# Fitting a helical minibinder to a CBS domain protein

Our target was a CBS domain-containing protein from a Chloroflexota bacterium, and the sequence used may be just one domain of it. The site combined a patch of strands with neighboring loops and parts of helices.

Target sequence: MPLLVRDVMTIGVPVCRDSETCGEVLARLQSEGARGEVVVALDEDGMACGWMSRERIAEADSTRAIGEMMEEDIPTVSPSIPAEAAAQLMRDRGVDHLFLMHDWPGEPRPSAVISLKDIEKRLEGSHADHS

Starting binder, 77 residues: SSESEEEFEERLKDILGVALDVIEEAPPEEIDEIAEEYKRKLRELFKEAIESIEVSGRKKSLFRRLIKALEEAARRR

A model of the two together, with the target as the first chain:
Amino acid sequence: MPLLVRDVMTIGVPVCRDSETCGEVLARLQSEGARGEVVVALDEDGMACGWMSRERIAEADSTRAIGEMMEEDIPTVSPSIPAEAAAQLMRDRGVDHLFLMHDWPGEPRPSAVISLKDIEKRLEGSHADHS
Amino acid sequence: SSESEEEFEERLKDILGVALDVIEEAPPEEIDEIAEEYKRKLRELFKEAIESIEVSGRKKSLFRRLIKALEEAARRR
């Protein structure tokens, strides 16, 4: 059986307001453990309007708002494609995360995230195969 | 309170949303197993809520509705 996105993804994505500062958000993400590798920003209406990795938040000026620094394109993926295909999509697009956005009527929600790093770890360092 | 009803609802919705998207695309022969996996995730989250905070009737009702929704989605596939 091929390794699928749903086998590697993390369910649940931390959120913040796009008006929060990078310093404030970084402090909160440091307490989130494995889930704290990304954040999705919400606008004033509660709609997802961008995202930012913890690594980029840590590099940013701590006084800058997330909304000033974030990626406004939130790239998405099907949970049912092979993880290797998702990794290739990430490399081709120059991104290192893809999101599962569930479309609740009138309220889209980032429900899961998959990272290139996690795919590569599963394919290289796991017991995926010594044969 | 430490975990608001809103935070609890969000966590449940994340699990259900993922489950619905996975079931929508899964092969028919895998649907029952997938549904059971995600029902276990919902049950575990609800068990945590019972053990760590007082569980309101609203939380119980939401939990039961989400379990039922997942079962209905699996049945339709």

The binder's first helix lay across the target's Ile11, Leu100, His102 and Trp104, while its second helix reached the target's Arg6 and Ile11. In each round, a script made replacements in the baseline, meaning the best design so far. All structures and effects here came from a prediction model, and real binding may differ.

## Round 1

We began with the binder's Val18→His and Glu25→Leu, which together were predicted to weaken binding. Val18 had rested against the target's Ile11, Leu100 and Ser111, and Glu25 had hydrogen-bonded to its Ser78. The variant could not be placed reliably. Crowding at 18 or the loss of a polar partner at 25 could have been responsible.

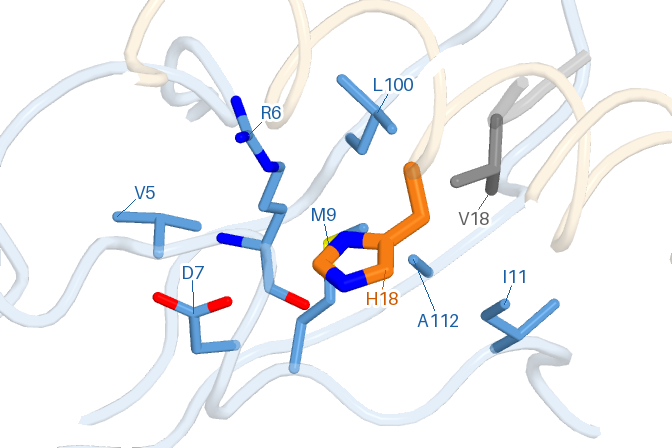
Val18→His laid onto the earlier pose near the target's Met9, Ile11 and Leu100, with the old side chain gray, the new one orange and target residues blue. Only one of the repeated predictions is pictured each time, with dashes for its possible hydrogen bonds; the text follows the consensus of the predictions, so the two can differ.

## Round 2

With Lys13→Arg, Glu25→Arg and Tyr38→Ala, predicted affinity fell. On the target, Lys13 had touched Trp104, Glu25 had bonded to Ser78, and Tyr38 had grazed Met9 and Ile11. No dependable pose emerged, so the effects of lengthening one side chain, reversing a charge and removing a ring could not be separated.

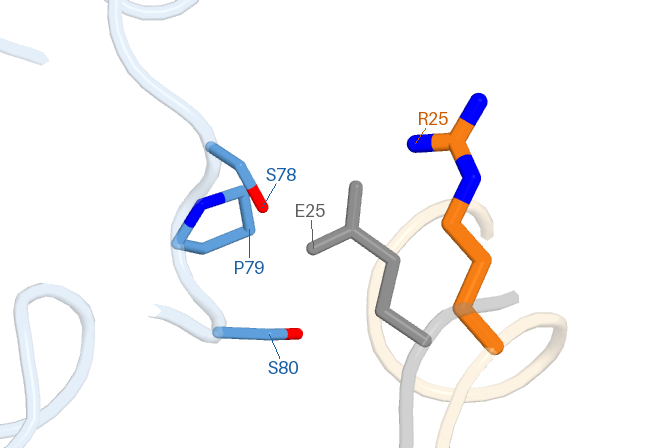
Glu25→Arg beside the target's Ser78, Pro79 and Ser80.

## Round 3

Lys13→Leu, on its own, was disfavored by the calculation. Lysine's long, flexible chain had lain against the target's Trp104. Leucine can also suit an aromatic ring, and with the variant's placement uncertain, the contacts did not explain the loss.

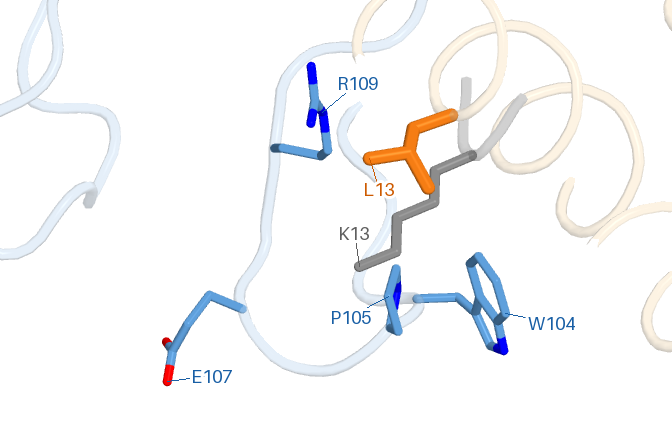
Lys13→Leu near the target's Trp104, Glu107 and Arg109.

## Round 4

Asp14→Ala was predicted to strengthen binding, and it became the baseline. Aspartate had sat against the target's Gly12, whereas alanine met its Ser111. Shedding a carboxylate probably spared the cost of stripping water from a charge, and alanine also suits a helix. The gain came even though the binder's Glu7 now approached the target's like-charged Glu32.

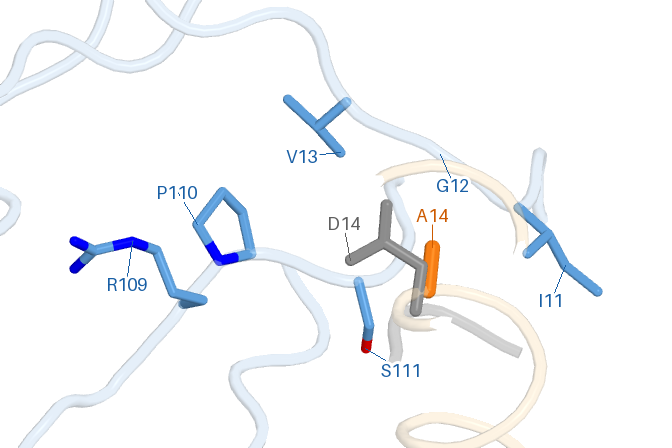
Asp14→Ala among the target's Ile11, Gly12 and Ser111.

## Round 5

Predicted affinity fell sharply with Val18→Glu and Glu25→Gly, and no trustworthy pose remained. Val18 had nestled among the target's Met9, Ile11, Leu100 and Ser111, a largely nonpolar setting for a longer, charged side chain. Glycine, meanwhile, could not supply Glu25's hydrogen bonds to the target's Ser78 and Ser80. Either might have been costly.

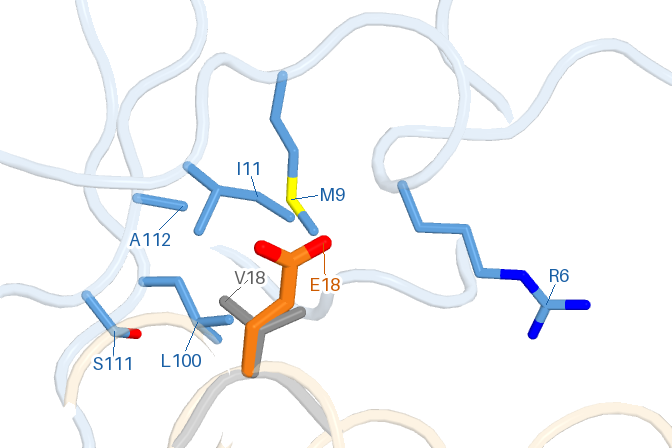
Val18→Glu laid onto the earlier pose near the target's Met9, Ile11 and Leu100.

## Round 6

Ala14→Val was predicted to be deleterious. Alanine had fitted against the target's Ser111, but the valine variant found no reliable placement. Since alanine had also outperformed aspartate, this position seemed to have little room for more than a methyl group.

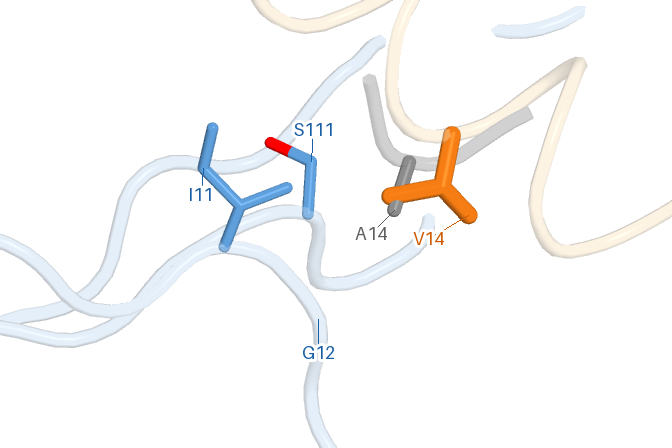
Ala14→Val beside the target's Ile11, Gly12 and Ser111.

## Round 7

The calculation disfavored the combination of Arg11→Gln, Asp21→Glu and Val22→Leu. Arg11 had faced the target's similarly charged Arg35. Asp21 had touched the target's Leu100 and hydrogen-bonded to its His102, while Val22 had leaned on its Arg6 and Pro79. Longer side chains at 21 and 22 may have disturbed that fit, although the pose was too uncertain to tell.

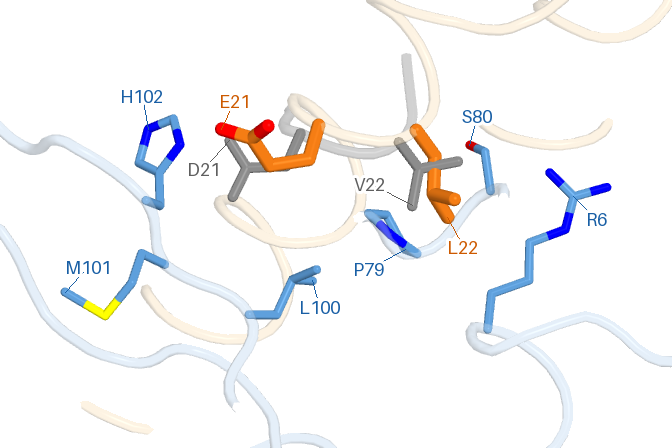
Asp21→Glu and Val22→Leu near the target's Arg6, Pro79, Leu100 and His102.

## Round 8

Leu16→Phe, Gly17→Ser and Val18→Gln together were predicted to weaken binding greatly. Leu16 had touched the target's Trp104, the Gly17 backbone had hydrogen-bonded to its His102, and Val18 had occupied the patch around its Ile11 and Leu100. Every replacement added bulk, plausibly holding the helix off the surface, and no convincing pose resulted.

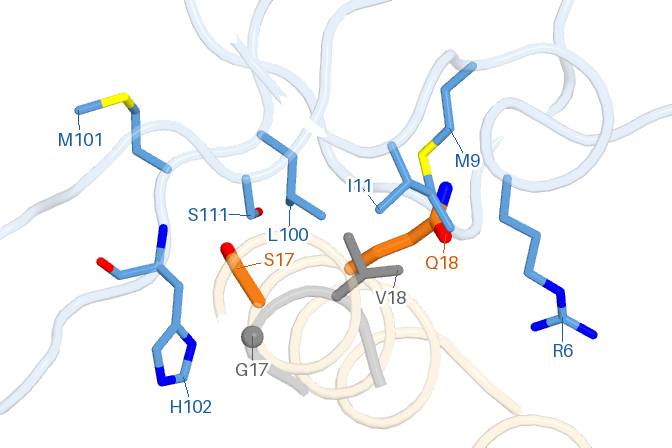
Val18→Gln and Gly17→Ser laid onto the earlier pose near the target's Ile11, Leu100 and His102.

## Round 9

Tyr38→Glu brought a large fall in predicted affinity. The tyrosine, on the second helix, had only brushed the target's Arg6, Met9 and Ile11, yet without it the binder had no secure placement. Such light contacts hardly explained the loss. Perhaps the ring supported the binder's own fold, or a charge was unwelcome near those nonpolar residues.

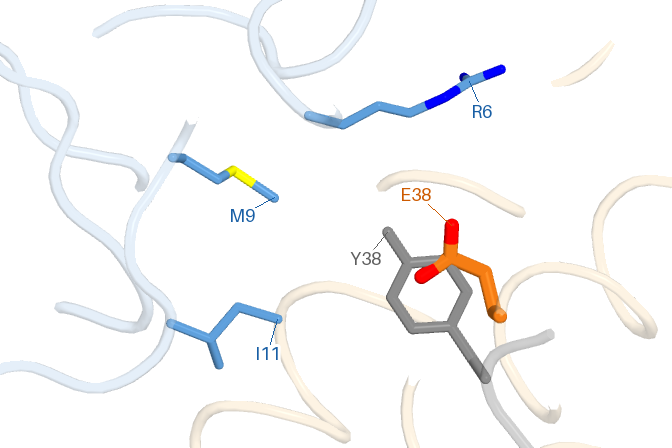
Tyr38→Glu near the target's Arg6, Met9 and Ile11.

## Round 10

Predicted affinity rose with Arg11→Met and Val18→Ala, and both were carried forward. Methionine kept contact with the target's Arg35, without arginine's like charge, and also reached its Ile11 and Gly12. Alanine retained only the target's Ile11 as a firm contact.

Elsewhere, the binder's Tyr38 settled against the target's Ile11, and its Lys13 met Trp104 while nearing the positive Arg109. Relieved repulsion at 11 and a closer-seated helix were both plausible, but neither replacement was tested alone.

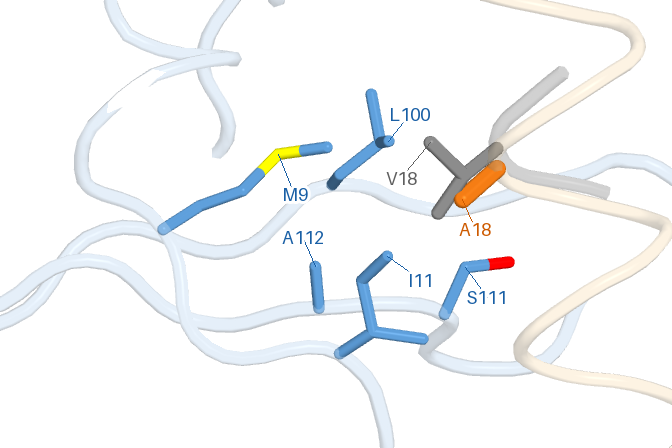
Val18→Ala among the target's Met9, Ile11 and Leu100.

## Round 11

Glu10→Asn, Val22→Ile and Ser52→Lys were jointly predicted to be beneficial, giving a new baseline. Glu10 had touched the target's Val15, whereas asparagine hydrogen-bonded to the backbone of its Val13. Isoleucine kept valine's contacts with the target's Arg6 and Pro79, and position 52 stayed off the interface.

The binder's Lys13 no longer sat near the target's Arg109, and Ala18 loosened its contact with the target's Ile11. The new hydrogen bond was an appealing explanation, though not an isolated one.

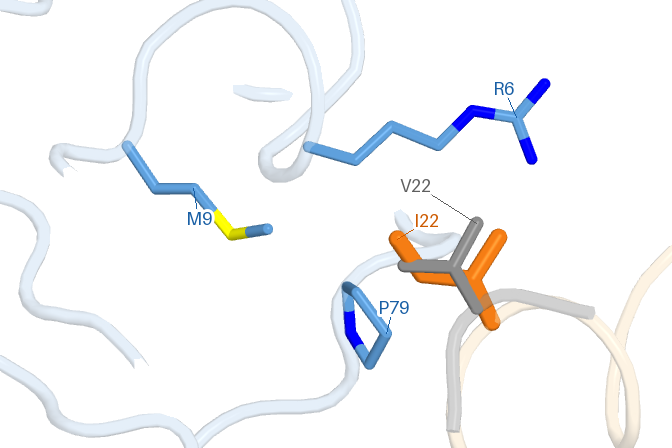
Val22→Ile beside the target's Arg6, Met9 and Pro79.

## Round 12

Glu9→Met, Lys13→Leu and Ile22→Val were predicted to be neutral as a set, and were not kept. Position 9 had no lasting target contact, leucine still met the target's Trp104, and valine still met its Arg6 and Pro79. The binder's Glu25 gained contact with Pro79, while its Ile34 lost Arg6. Leucine at 13, disfavored in round 3, thus appeared tolerable in this context.

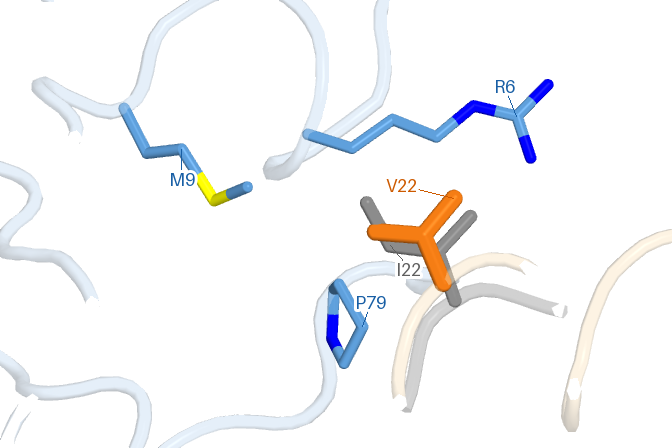
Ile22→Val beside the target's Arg6, Met9 and Pro79.

## Round 13

Leu16→Phe with Ala18→Tyr was strongly disfavored by the calculation. Leu16 had lain against the target's Trp104, and Ala18 had lightly touched its Met9, Leu100 and Ser111. With no reliable pose, crowding by the aromatic rings was only an inference, but it showed why a light contact should not be assumed to mean spare room.

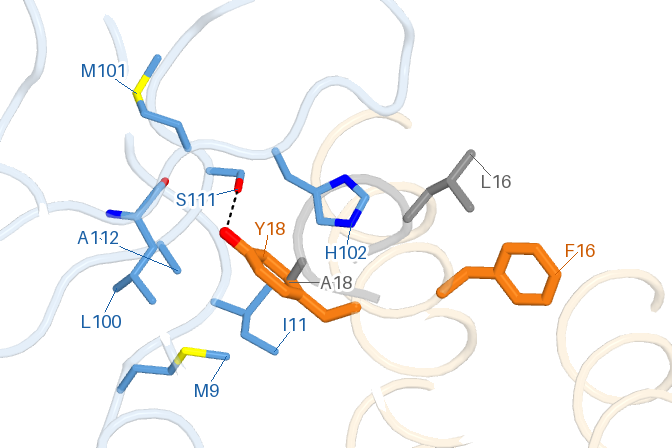
Ala18→Tyr and Leu16→Phe with the target's Met9, Ile11, Leu100 and His102.

## Round 14

Ile22→Asp was predicted to weaken binding. Aspartate kept the contacts with the target's Arg6 and Pro79 and even formed a salt bridge to Arg6. However, the binder's Glu30 lost its own bridge to that arginine, Glu25 lost its hydrogen bond to the target's Ser80, and Tyr38 left the target's Ile11. The new ion pair apparently displaced an existing one and unsettled its neighbors.

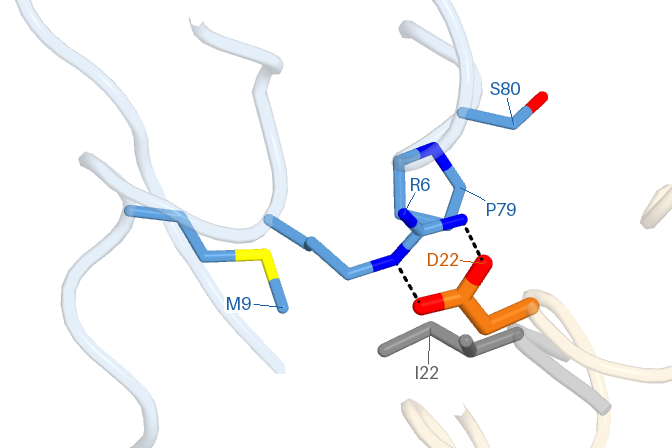
Ile22→Asp near the target's Arg6, Pro79 and Ser80.

## Round 15

Glu51→Arg left predicted affinity essentially unchanged, so the baseline stood. Neither side chain made steady contact with the target, which probably explained why even a charge reversal mattered so little.

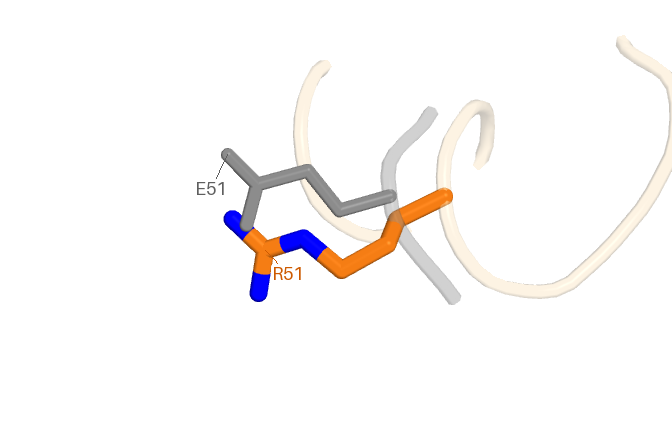
Glu51→Arg, with no target residue close enough to be drawn.

## Round 16

The calculation favored Leu16→Ala, which entered the baseline. Alanine still touched the target's Trp104, and Leu66, on the binder's third helix, now reached that ring too. The binder's Met11 lost contact with the target's Arg35. Trimming position 16 seemed to let the tryptophan settle more deeply between the binder's helices.

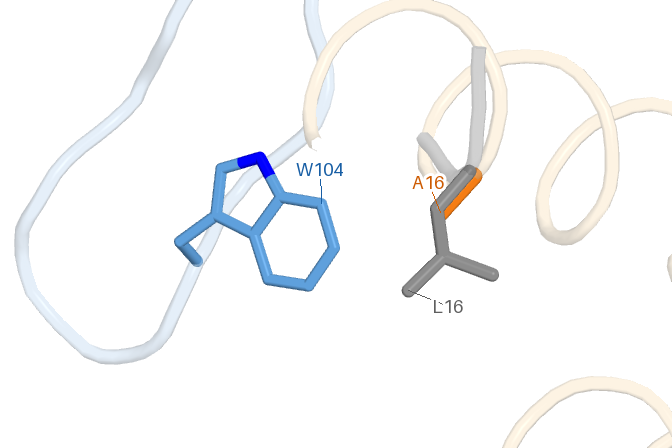
Leu16→Ala beside the target's Trp104.

## Round 17

Predicted affinity dropped with the binder's Glu6→Arg and Leu20→Ile. Position 6 had no steady target contact in either form. Leu20 had spanned the target's His102 and Trp104, but isoleucine, which branches nearer the backbone, reached only His102. Losing the tryptophan was the likelier cause, although the charge reversal could not be excluded.

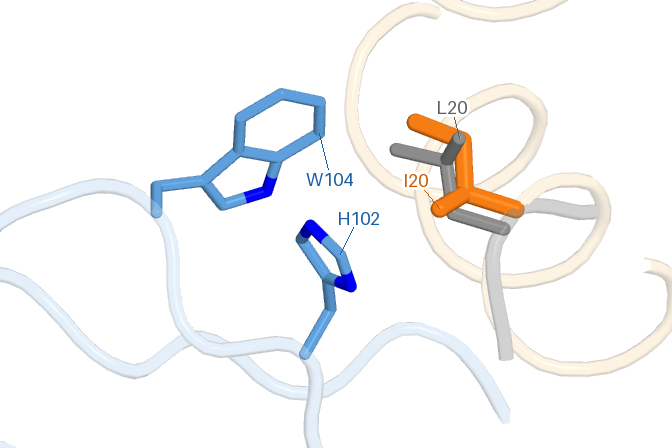
Leu20→Ile beside the target's His102 and Trp104.

## Round 18

Lys41→Ile was predicted to be deleterious. Lysine had reached from the second helix to the target's Ile11, presumably using the hydrocarbon part of its chain, while isoleucine made no lasting contact. Reach apparently mattered more here than hydrophobicity.

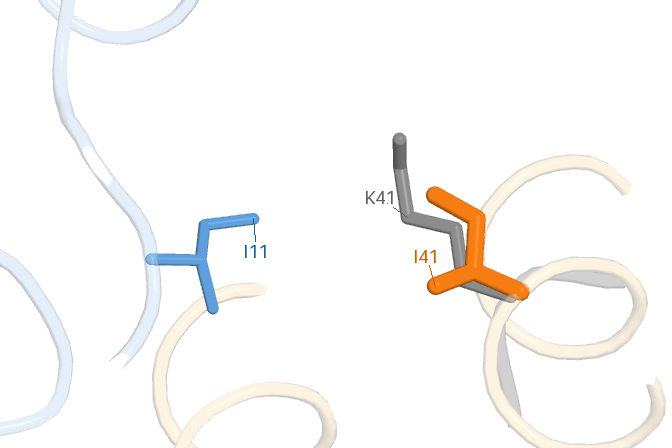
Lys41→Ile near the target's Ile11.

## Round 19

Gly17→Ser was predicted to weaken binding severely. Glycine had skimmed the target's His102, Trp104 and Ser111, whereas serine pressed against His102. That firmer contact was probably an obstruction where the helix needed to lie close, a reading consistent with round 8.

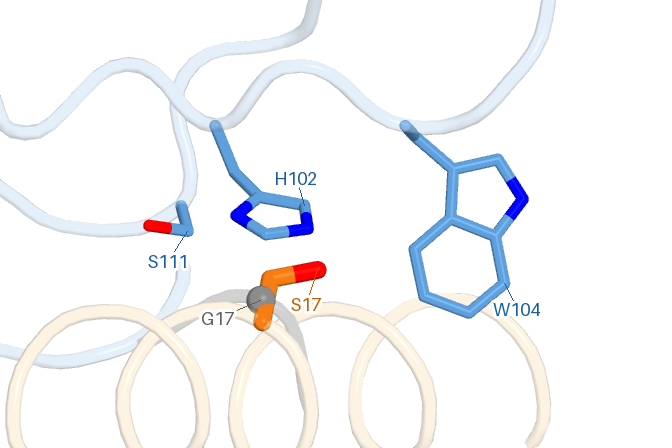
Gly17→Ser among the target's His102, Trp104 and Ser111.

## The resulting design

The best design came from round 16 and carried Glu10→Asn, Arg11→Met, Asp14→Ala, Leu16→Ala, Val18→Ala, Val22→Ile and Ser52→Lys. It was predicted to bind far more strongly than the starting design, with a confidently modelled interface.

Final sequence: SSESEEEFENMLKAIAGAALDIIEEAPPEEIDEIAEEYKRKLRELFKEAIEKIEVSGRKKSLFRRLIKALEEAARRR

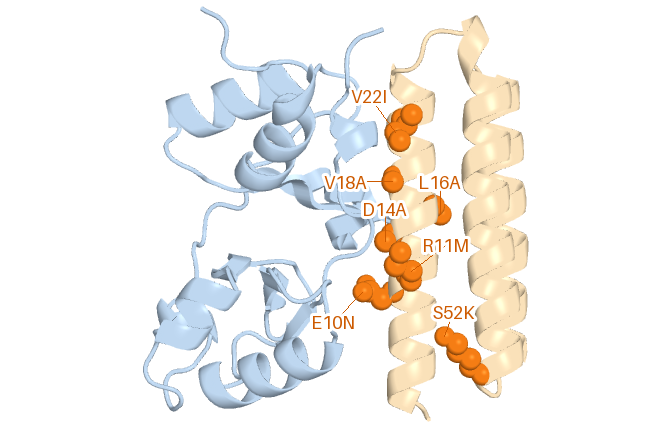
The whole final complex, with the target pale blue, the binder pale orange and side chains that differ from the start as orange spheres.

## What this target wants from a binder

The predictions favored a first helix with small residues facing the target: glycine at 17 and alanine at 14 and 16. Alanine at 18 fitted that pattern, though it arrived with another replacement. The target's Trp104 was best accommodated by the binder's Lys13, Ala16, Leu20 and Leu66, and its Ile11 by Met11, Tyr38 and the long Lys41. At 22, isoleucine or valine suited the target's Arg6 and Pro79.

Polar contacts framed this surface in the favored design. From binder to target, Asn10 bonded to the Val13 backbone, Asp21 to His102, Glu25 to Ser78 and Ser80, and Glu30 to Arg6.

The calculations argued against enlarging 14 or 17, putting acids at 22 or 38, and shortening 41 to isoleucine. Bulk at 16 and 18 also looked unwelcome, though it was only added in combinations. Overall, the predictions favored leaving room for the target's side chains while preserving the polar contacts around them.